An isoleucine on a helix of the target, a cytidine deaminase from Bacteroidota, lay at the center of the binding site, surrounded by phenylalanines from a 93-residue minibinder. All structures and outcomes here were computed rather than measured.

Target sequence: MARKKIIKLILNEYAGPEELSDEDQKLLIEAMHAGSHAYSPYSDFPVGAALRLDTGEIIRGNNRENASFPVSICAEHTAVACAGANYPESVITTIAICARKGKDFTDMPVSPCGKCRQVLSEEEDRAGRKIRVILYGKSRIYVIDGIENLLPLRFSSSALRT

Starting binder: GLRSRRRFYYKSKKALKNPEFLKAWKEYLKKHKLDEKDAEKMFKILLSKNFSDKDEKFLEDNKGLFFHLFFFFYRYFDDNGDDFDDLFDFFFD

The two are predicted to dock like this:
């Protein structure tokens, strides 16, 4: 007999940035700024990301599109890769993400793509710490504590250990 | 730079002369319990960028007001990419 298994995914919803902490508001603004420098000539969908390290450092990223689409790098991945390259001992605590359609920020939050969810999942496993994810939209903001709330039944490094 | 900060400053002052925008501004200040004199003081400090020790303390003590001003004017200017860069430079350059 098959048994049903229920997995709960939890997020916190906010009406606007004024409901966030001062630190989260600053991080969100850094993500917005990063997105203004994105390279998105093919999609016209610039995305900005900003992450905070446990040291307080803020690292920004934006999407870098390529005519060969599989070569494109998402905003979250550029930020995480930069953090790892420049601060390999540091732990990512928070990442803020925002997207535009052309000049205008999206009305609803845009979630990371599956590839970028896996990038954040690996970072959680490496550091042994959950990442708080802030997803911005003009109408709503989602705050998600830990990637398991975005990527259920995820592939993790534990599947590869002997 | 100074040119982008001046562009934002003059656009914001011109916007506040519009009666509907001024009403929205006053309502925003009231809703969030923000002091209009403090808002004007912060605006002048950010324009000049000649931060005395007093100015730096004021900015540190009023981070909440700083973010409210950014997000209020952001909603006014969000339809123009050049306006966003000027807004950002005014608050963060």
């Amino acid at each position: 007999m098959a048994r049903k298994k229920i997995i709960k995914l939890i997020l916190n919803e906010y009406a606007g940035p004024e409901e966030l902490s001062d630190e989260d508001q600053k991080l969100l603004i850094e993500a917005m700024h990063a997105g203004s420098h994105a390279y998105s000539p093919y999609s016209d969908f610039p995305v900005g990301a900003a992450l905070r390290l446990d040291t307080g450092e803020i690292i920004r990223g934006n999407n870098r599109e390529n005519a060969s689409f599989p070569v494109s790098i998402c905003a979250e991945h550029t930020a995480v890769a930069c953090a790892g390259a420049n601060y390999p001992e540091s732990v990512i605590t928070t990442i803020a993400i925002c997207a535009r359609k052309g000049k205008d920020f999206t009305d609803m939050p845009v979630s990371p793509c599956g590839k970028c969810r896996q990038v954040l999942s690996e970072e959680e496993d490496r550091a042994g710490r959950k990442i708080r994810v802030i997803l911005y939209g003009k109408s709503r903001i989602y705050v998600i504590d830990g990637i398991e709330n975005l990527l259920p039944l995820r592939f993790s490094s534990s599947a590869l250990r002997t | 730079g100074l040119r982008s900060r001046r562009r934002f400053y003059y656009k914001s002052k011109k916007a506040l002369k519009n009666p509907e925008f001024l009403k929205a501004w006053k309502e925003y200040l009231k809703k969030h319990k923000l002091d209009e004199k403090d808002a004007e003081k912060m605006f002048k400090i950010l324009l000049s960028k000649n931060f005395s020790d007093k100015d730096e303390k004021f900015l540190e003590d009023n981070k909440g007001l700083f973010f409210h001003l950014f997000f209020f004017f952001y909603r006014y200017f969000d339809d123009n990419g050049d306006d966003f860069d000027d807004l950002f430079d005014f608050f963060f350059d």

Binder helices 5 and 6 covered that isoleucine, Ile29, and its neighbors. Each candidate was made from the baseline, the best design so far, and compared with it.

## Candidate 1: F67M

Binder Phe67, on helix 5, rested against target Asp22, Gln25, Lys26 and Ile29. The prediction for F67M was that binding went down. The variant could not be placed reliably on the target, so its contacts offered no explanation.

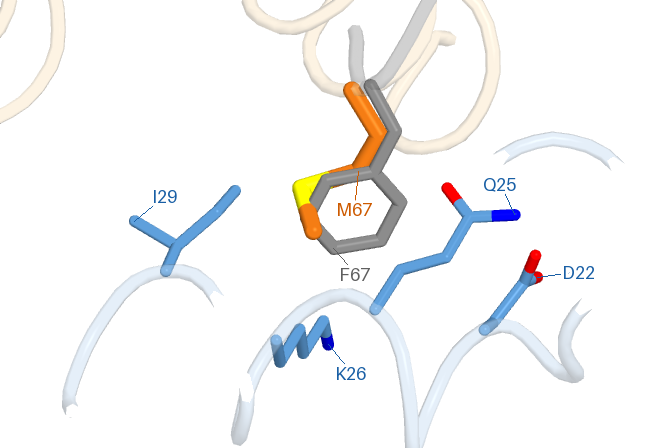
F67M is shown with the old side chain gray, the new one orange, and target Asp22, Gln25, Lys26 and Ile29 blue. Here and below, any dashes link polar atoms that lie close in one sampled model; the text follows the consensus of the predictions, so the two can differ.

## Candidate 2: F71H

One turn along, binder Phe71 touched target Pro17, Gln25, Leu28, Ile29 and Met32. Predicted affinity for the F71H variant fell. No dependable pose emerged, but a polar imidazole probably suited this largely hydrophobic patch poorly.

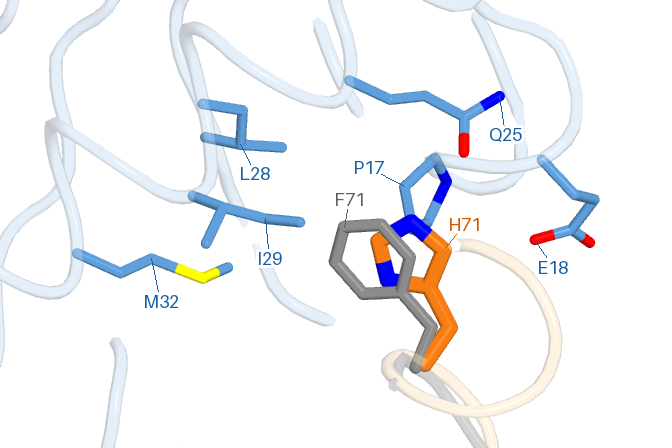
F71H is laid onto the earlier design's pose, beside target Pro17, Gln25, Leu28, Ile29 and Met32.

## Candidate 3: D78V

Binder Asp78, on helix 5, formed a salt bridge with target Lys138 but sat near the like-charged target Asp104. The D78V variant seemed, as modelled, to bind more strongly than the baseline. Valine made no lasting target contact, while binder Tyr74 gained target Met32 and binder Asp85 hydrogen-bonded to target Ser36. Relief of repulsion may have outweighed the lost bridge. D78V was carried forward.

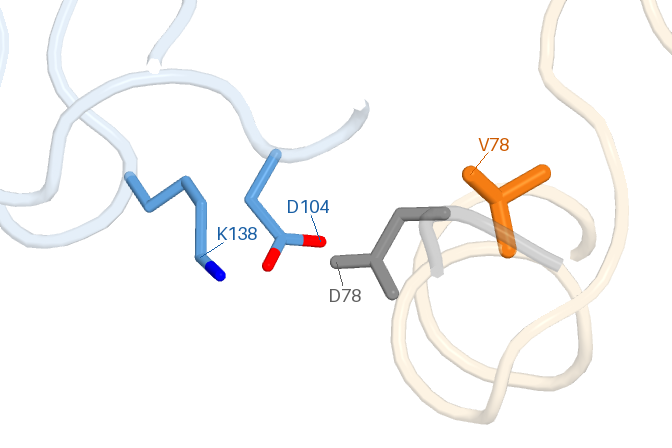
D78V is shown with target Asp104 and Lys138.

## Candidate 4: Y74W

Binder Tyr74, on helix 5, lay against target Met32 and Phe105. The computed outcome of Y74W was a loss of binding. Tryptophan kept both partners and added target Tyr136, and binder Arg75 formed a salt bridge with target Glu18. These gains did not explain the loss; perhaps the bulkier ring fitted awkwardly.

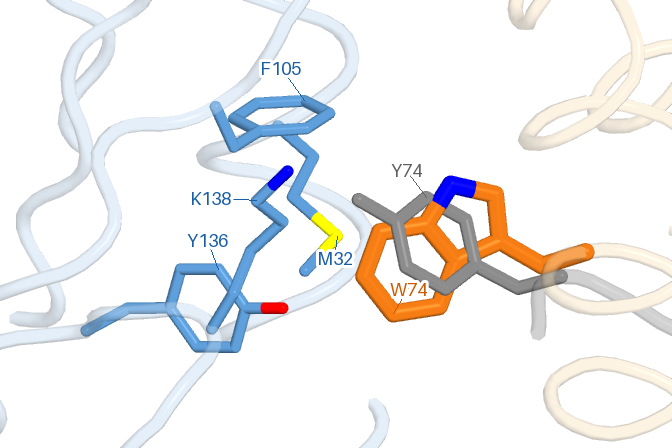
Y74W is shown with target Met32, Phe105, Tyr136 and Lys138.

## Candidate 5: F67M

With Val78 in place, binder Phe67 still met target Asp22, Gln25, Lys26 and Ile29. Here F67M was predicted to destabilize binding. Methionine retained only Gln25 and Ile29, and binder Tyr74 lost target Met32. A slender, flexible chain probably covered this surface less steadily.

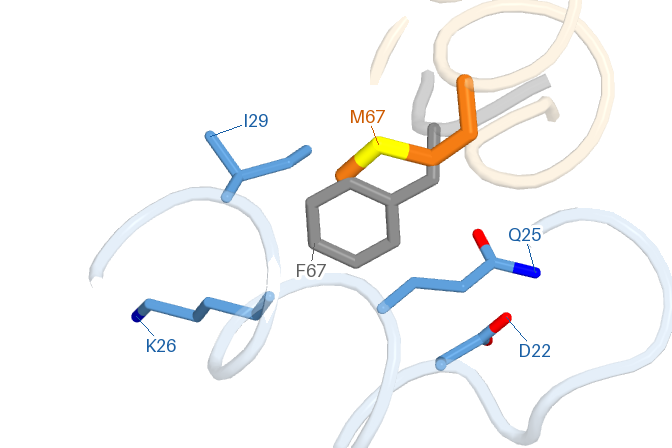
F67M is shown with target Asp22, Gln25, Lys26 and Ile29.

## Candidate 6: H32Y

Binder His32, on helix 2, leaned on target Glu18. For H32Y, the computed call was that binding went up. Tyrosine kept that contact, and Glu18 gained packing and a hydrogen bond from binder Tyr28, plus a salt bridge from binder Arg75. The larger ring may have organized these groups around the glutamate. H32Y joined the baseline.

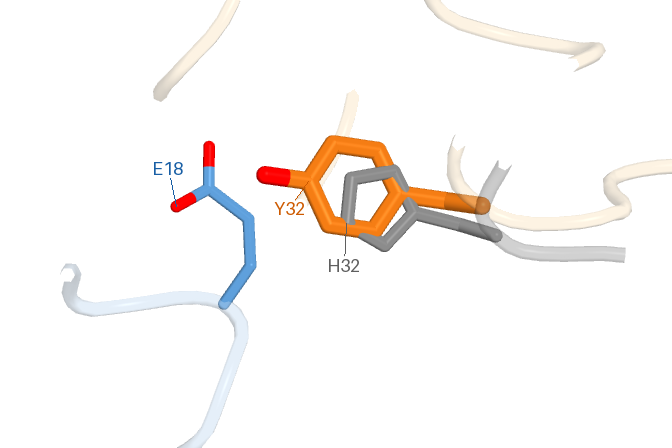
H32Y is shown with target Glu18.

## Candidate 7: F92L

Binder Phe92, on helix 6, touched target Ile29. Predicted affinity for the F92L variant dropped sharply. Leucine reached target Ile29 and His33, but amid shifts in packing around target Met32, binder Tyr28 lost its packing against target Glu18 and binder Arg75 its salt bridge. A ring here may have helped seat the whole binder.

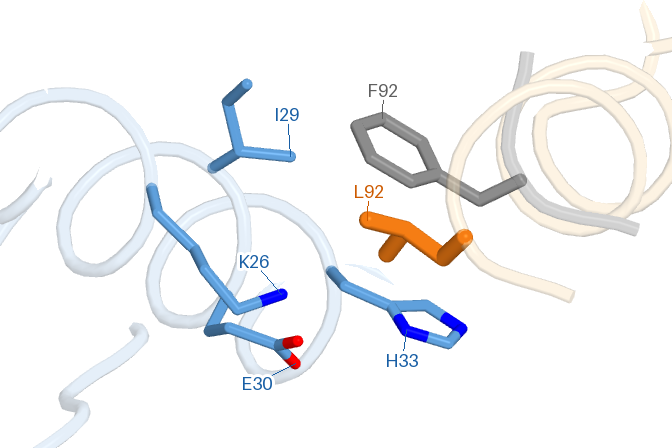
F92L is shown with target Lys26, Ile29, Glu30 and His33.

## Candidate 8: H68K

Binder His68, on helix 5, contacted target Glu18. In the prediction, the H68K variant appeared to bind more strongly than the baseline. Lysine touched the same residue without forming a salt bridge, so the contacts left the gain unexplained. Its positive charge plausibly complemented this acidic edge. H68K was kept.

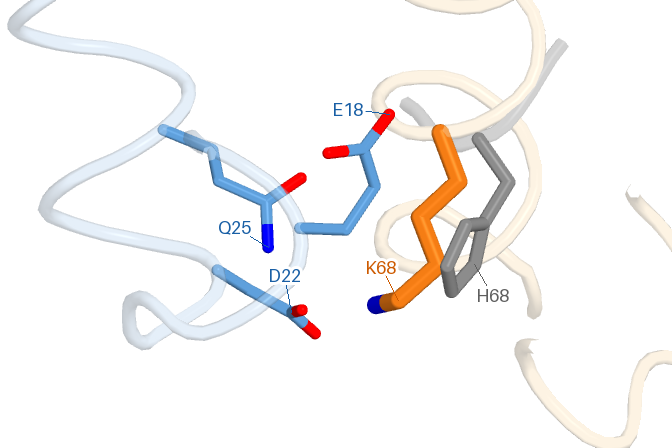
H68K is shown with target Glu18, Asp22 and Gln25.

## Candidate 9: F71L

Binder Phe71 now lay against target Pro17, Gln25, Leu28 and Ile29. The modelled outcome of F71L was a large loss of binding. Leucine exchanged target Leu28 for Glu18, binder Tyr74 lost target Met32, and binder Asp79 lost a salt bridge with target Lys138. The shorter side chain probably could not fill the ring's place.

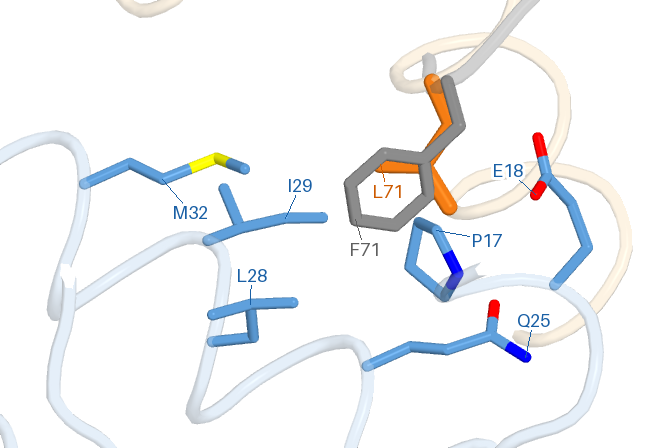
F71L is shown with target Pro17, Glu18, Gln25, Leu28 and Ile29.

## Candidate 10: Y74W

In the updated baseline, binder Tyr74 still touched target Met32 and Phe105. The computed verdict on Y74W was that it destabilized binding. Tryptophan met target Phe105, Tyr136 and Lys138, leaving Met32 to binder Phe71. Since the earlier tryptophan variant had kept Met32, bulk seemed a likelier cause than that lost contact.

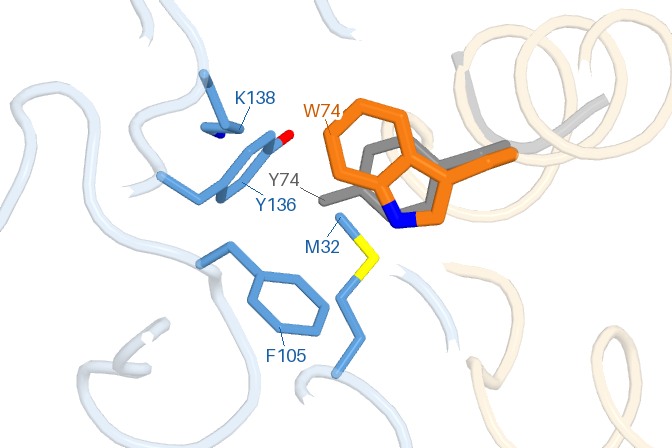
Y74W is shown with target Met32, Phe105, Tyr136 and Lys138.

## Candidate 11: F67L

Binder Phe67 spanned target Asp22, Gln25, Lys26 and Ile29. The call for F67L was that predicted binding stayed flat. Leucine held all but Ile29, and binder Phe92 gained target Lys26. A branched hydrophobe could apparently replace the ring where flexible methionine could not. The baseline kept Phe67.

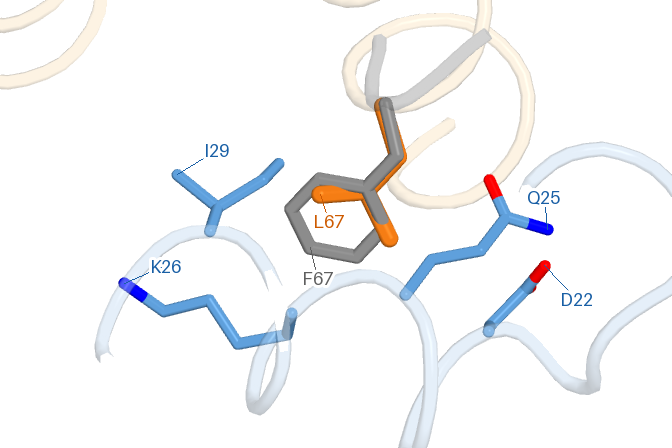
F67L is shown with target Asp22, Gln25, Lys26 and Ile29.

## Candidate 12: K68R

Binder Lys68 rested on target Glu18. Predicted affinity for the K68R variant stayed about the same. Arginine packed against target Glu18 and Gln25, hydrogen-bonded to the Glu18 backbone and formed a salt bridge with target Asp22. The shared positive charge may have mattered more than these additions. Lys68 remained.

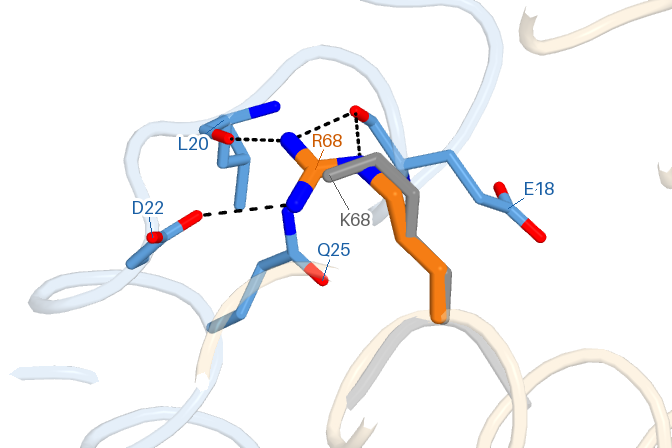
K68R is shown with target Glu18, Leu20, Asp22 and Gln25.

## Candidate 13: F71I

Binder Phe71 covered target Pro17, Gln25, Leu28 and Ile29. The F71I variant seemed, as computed, to bind less strongly than the baseline. Isoleucine gained target Glu18 but missed Leu28 and Ile29, while binder Lys68, Tyr74 and Asp79 lost target Glu18, Met32 and Lys138, respectively. This patch probably needed a broad, nonpolar ring.

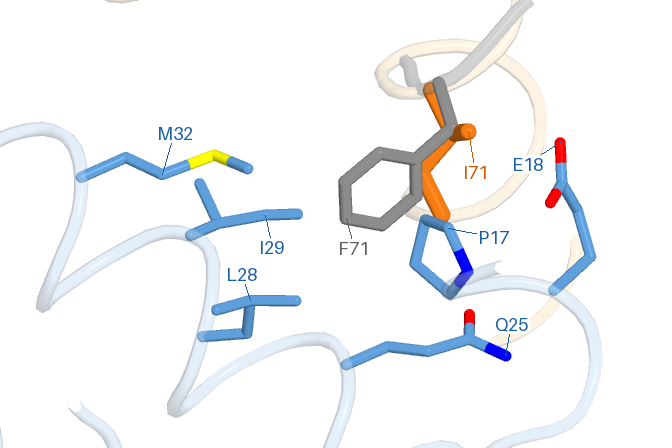
F71I is shown with target Pro17, Glu18, Gln25, Leu28 and Ile29.

## Candidate 14: F92Y

Binder Phe92 sat against target Ile29. The expected outcome of F92Y was no real change in binding. Tyrosine preserved the contact, suggesting that the ring mattered and the hydroxyl was merely tolerated. The mutation was not adopted.

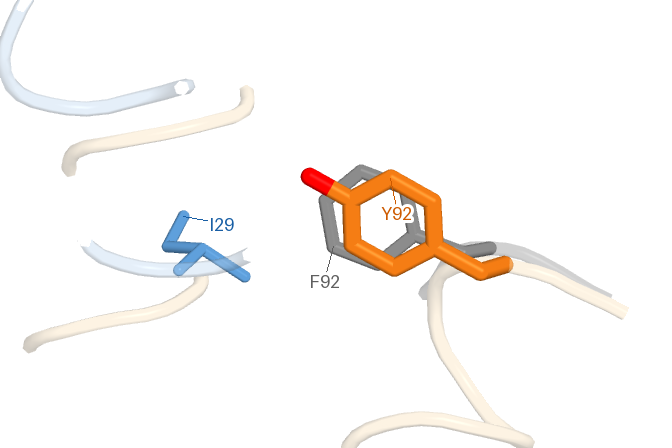
F92Y is shown with target Ile29.

## Candidate 15: W25Y

Binder Trp25, on helix 2, had no persistent contact with the target. W25Y was predicted to be strongly destabilizing for binding. Tyrosine also stayed clear of the target. Although binder Phe71 gained target Met32, binder Asp79 and Phe84 lost target Lys138 and Phe105, respectively. The effect was presumably indirect, with tryptophan bracing the binder's own helices.

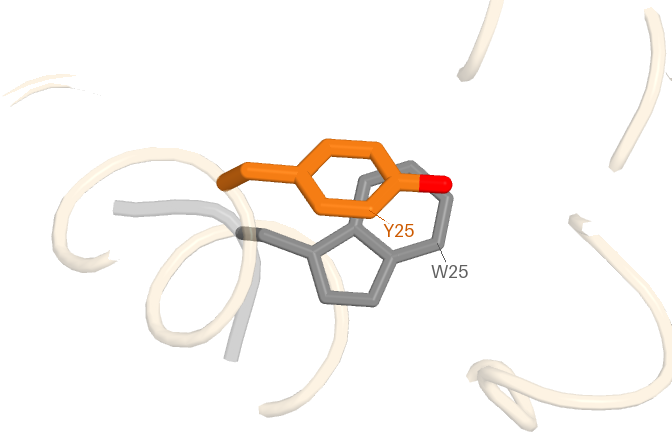
W25Y is shown with no target residue close enough to draw.

## The final design

The best design was candidate 8, combining D78V, H32Y and H68K. It was predicted to bind far better than the start, with a confidently modelled interface.

Final binder: GLRSRRRFYYKSKKALKNPEFLKAWKEYLKKYKLDEKDAEKMFKILLSKNFSDKDEKFLEDNKGLFFKLFFFFYRYFVDNGDDFDDLFDFFFD

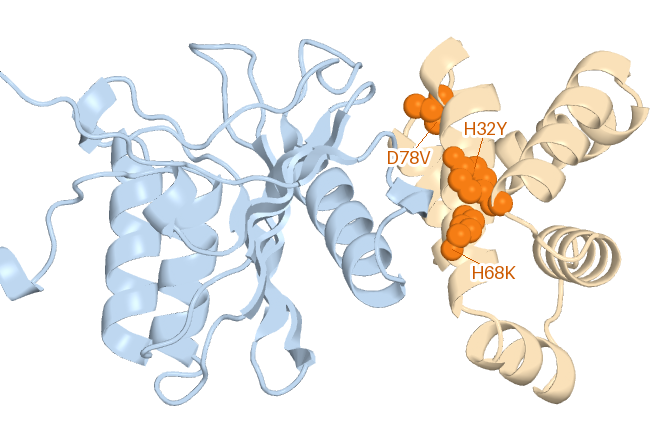
The final complex is shown with the target pale blue, the binder pale orange and the mutated side chains as orange spheres.

The predictions favored a hydrophobic cover over target Ile29, Met32 and His33 and their neighbors. On the binder, this meant phenylalanine at 71, phenylalanine or tyrosine at 92, phenylalanine or leucine at 67, and tyrosine at 74. Binder Phe70, Phe84 and Phe88 completed the cover but were never varied. Around target Glu18, the favored binder residues were Tyr32 and lysine or arginine at 68, supported by Tyr28 and Arg75. Near target Asp104, valine was preferred to aspartate at binder position 78.

The predictions argued against histidine or aliphatic residues at binder position 71, leucine at 92, methionine at 67 and tryptophan at 74. They also favored keeping binder Trp25 over tyrosine, even though it made no steady contact with the target.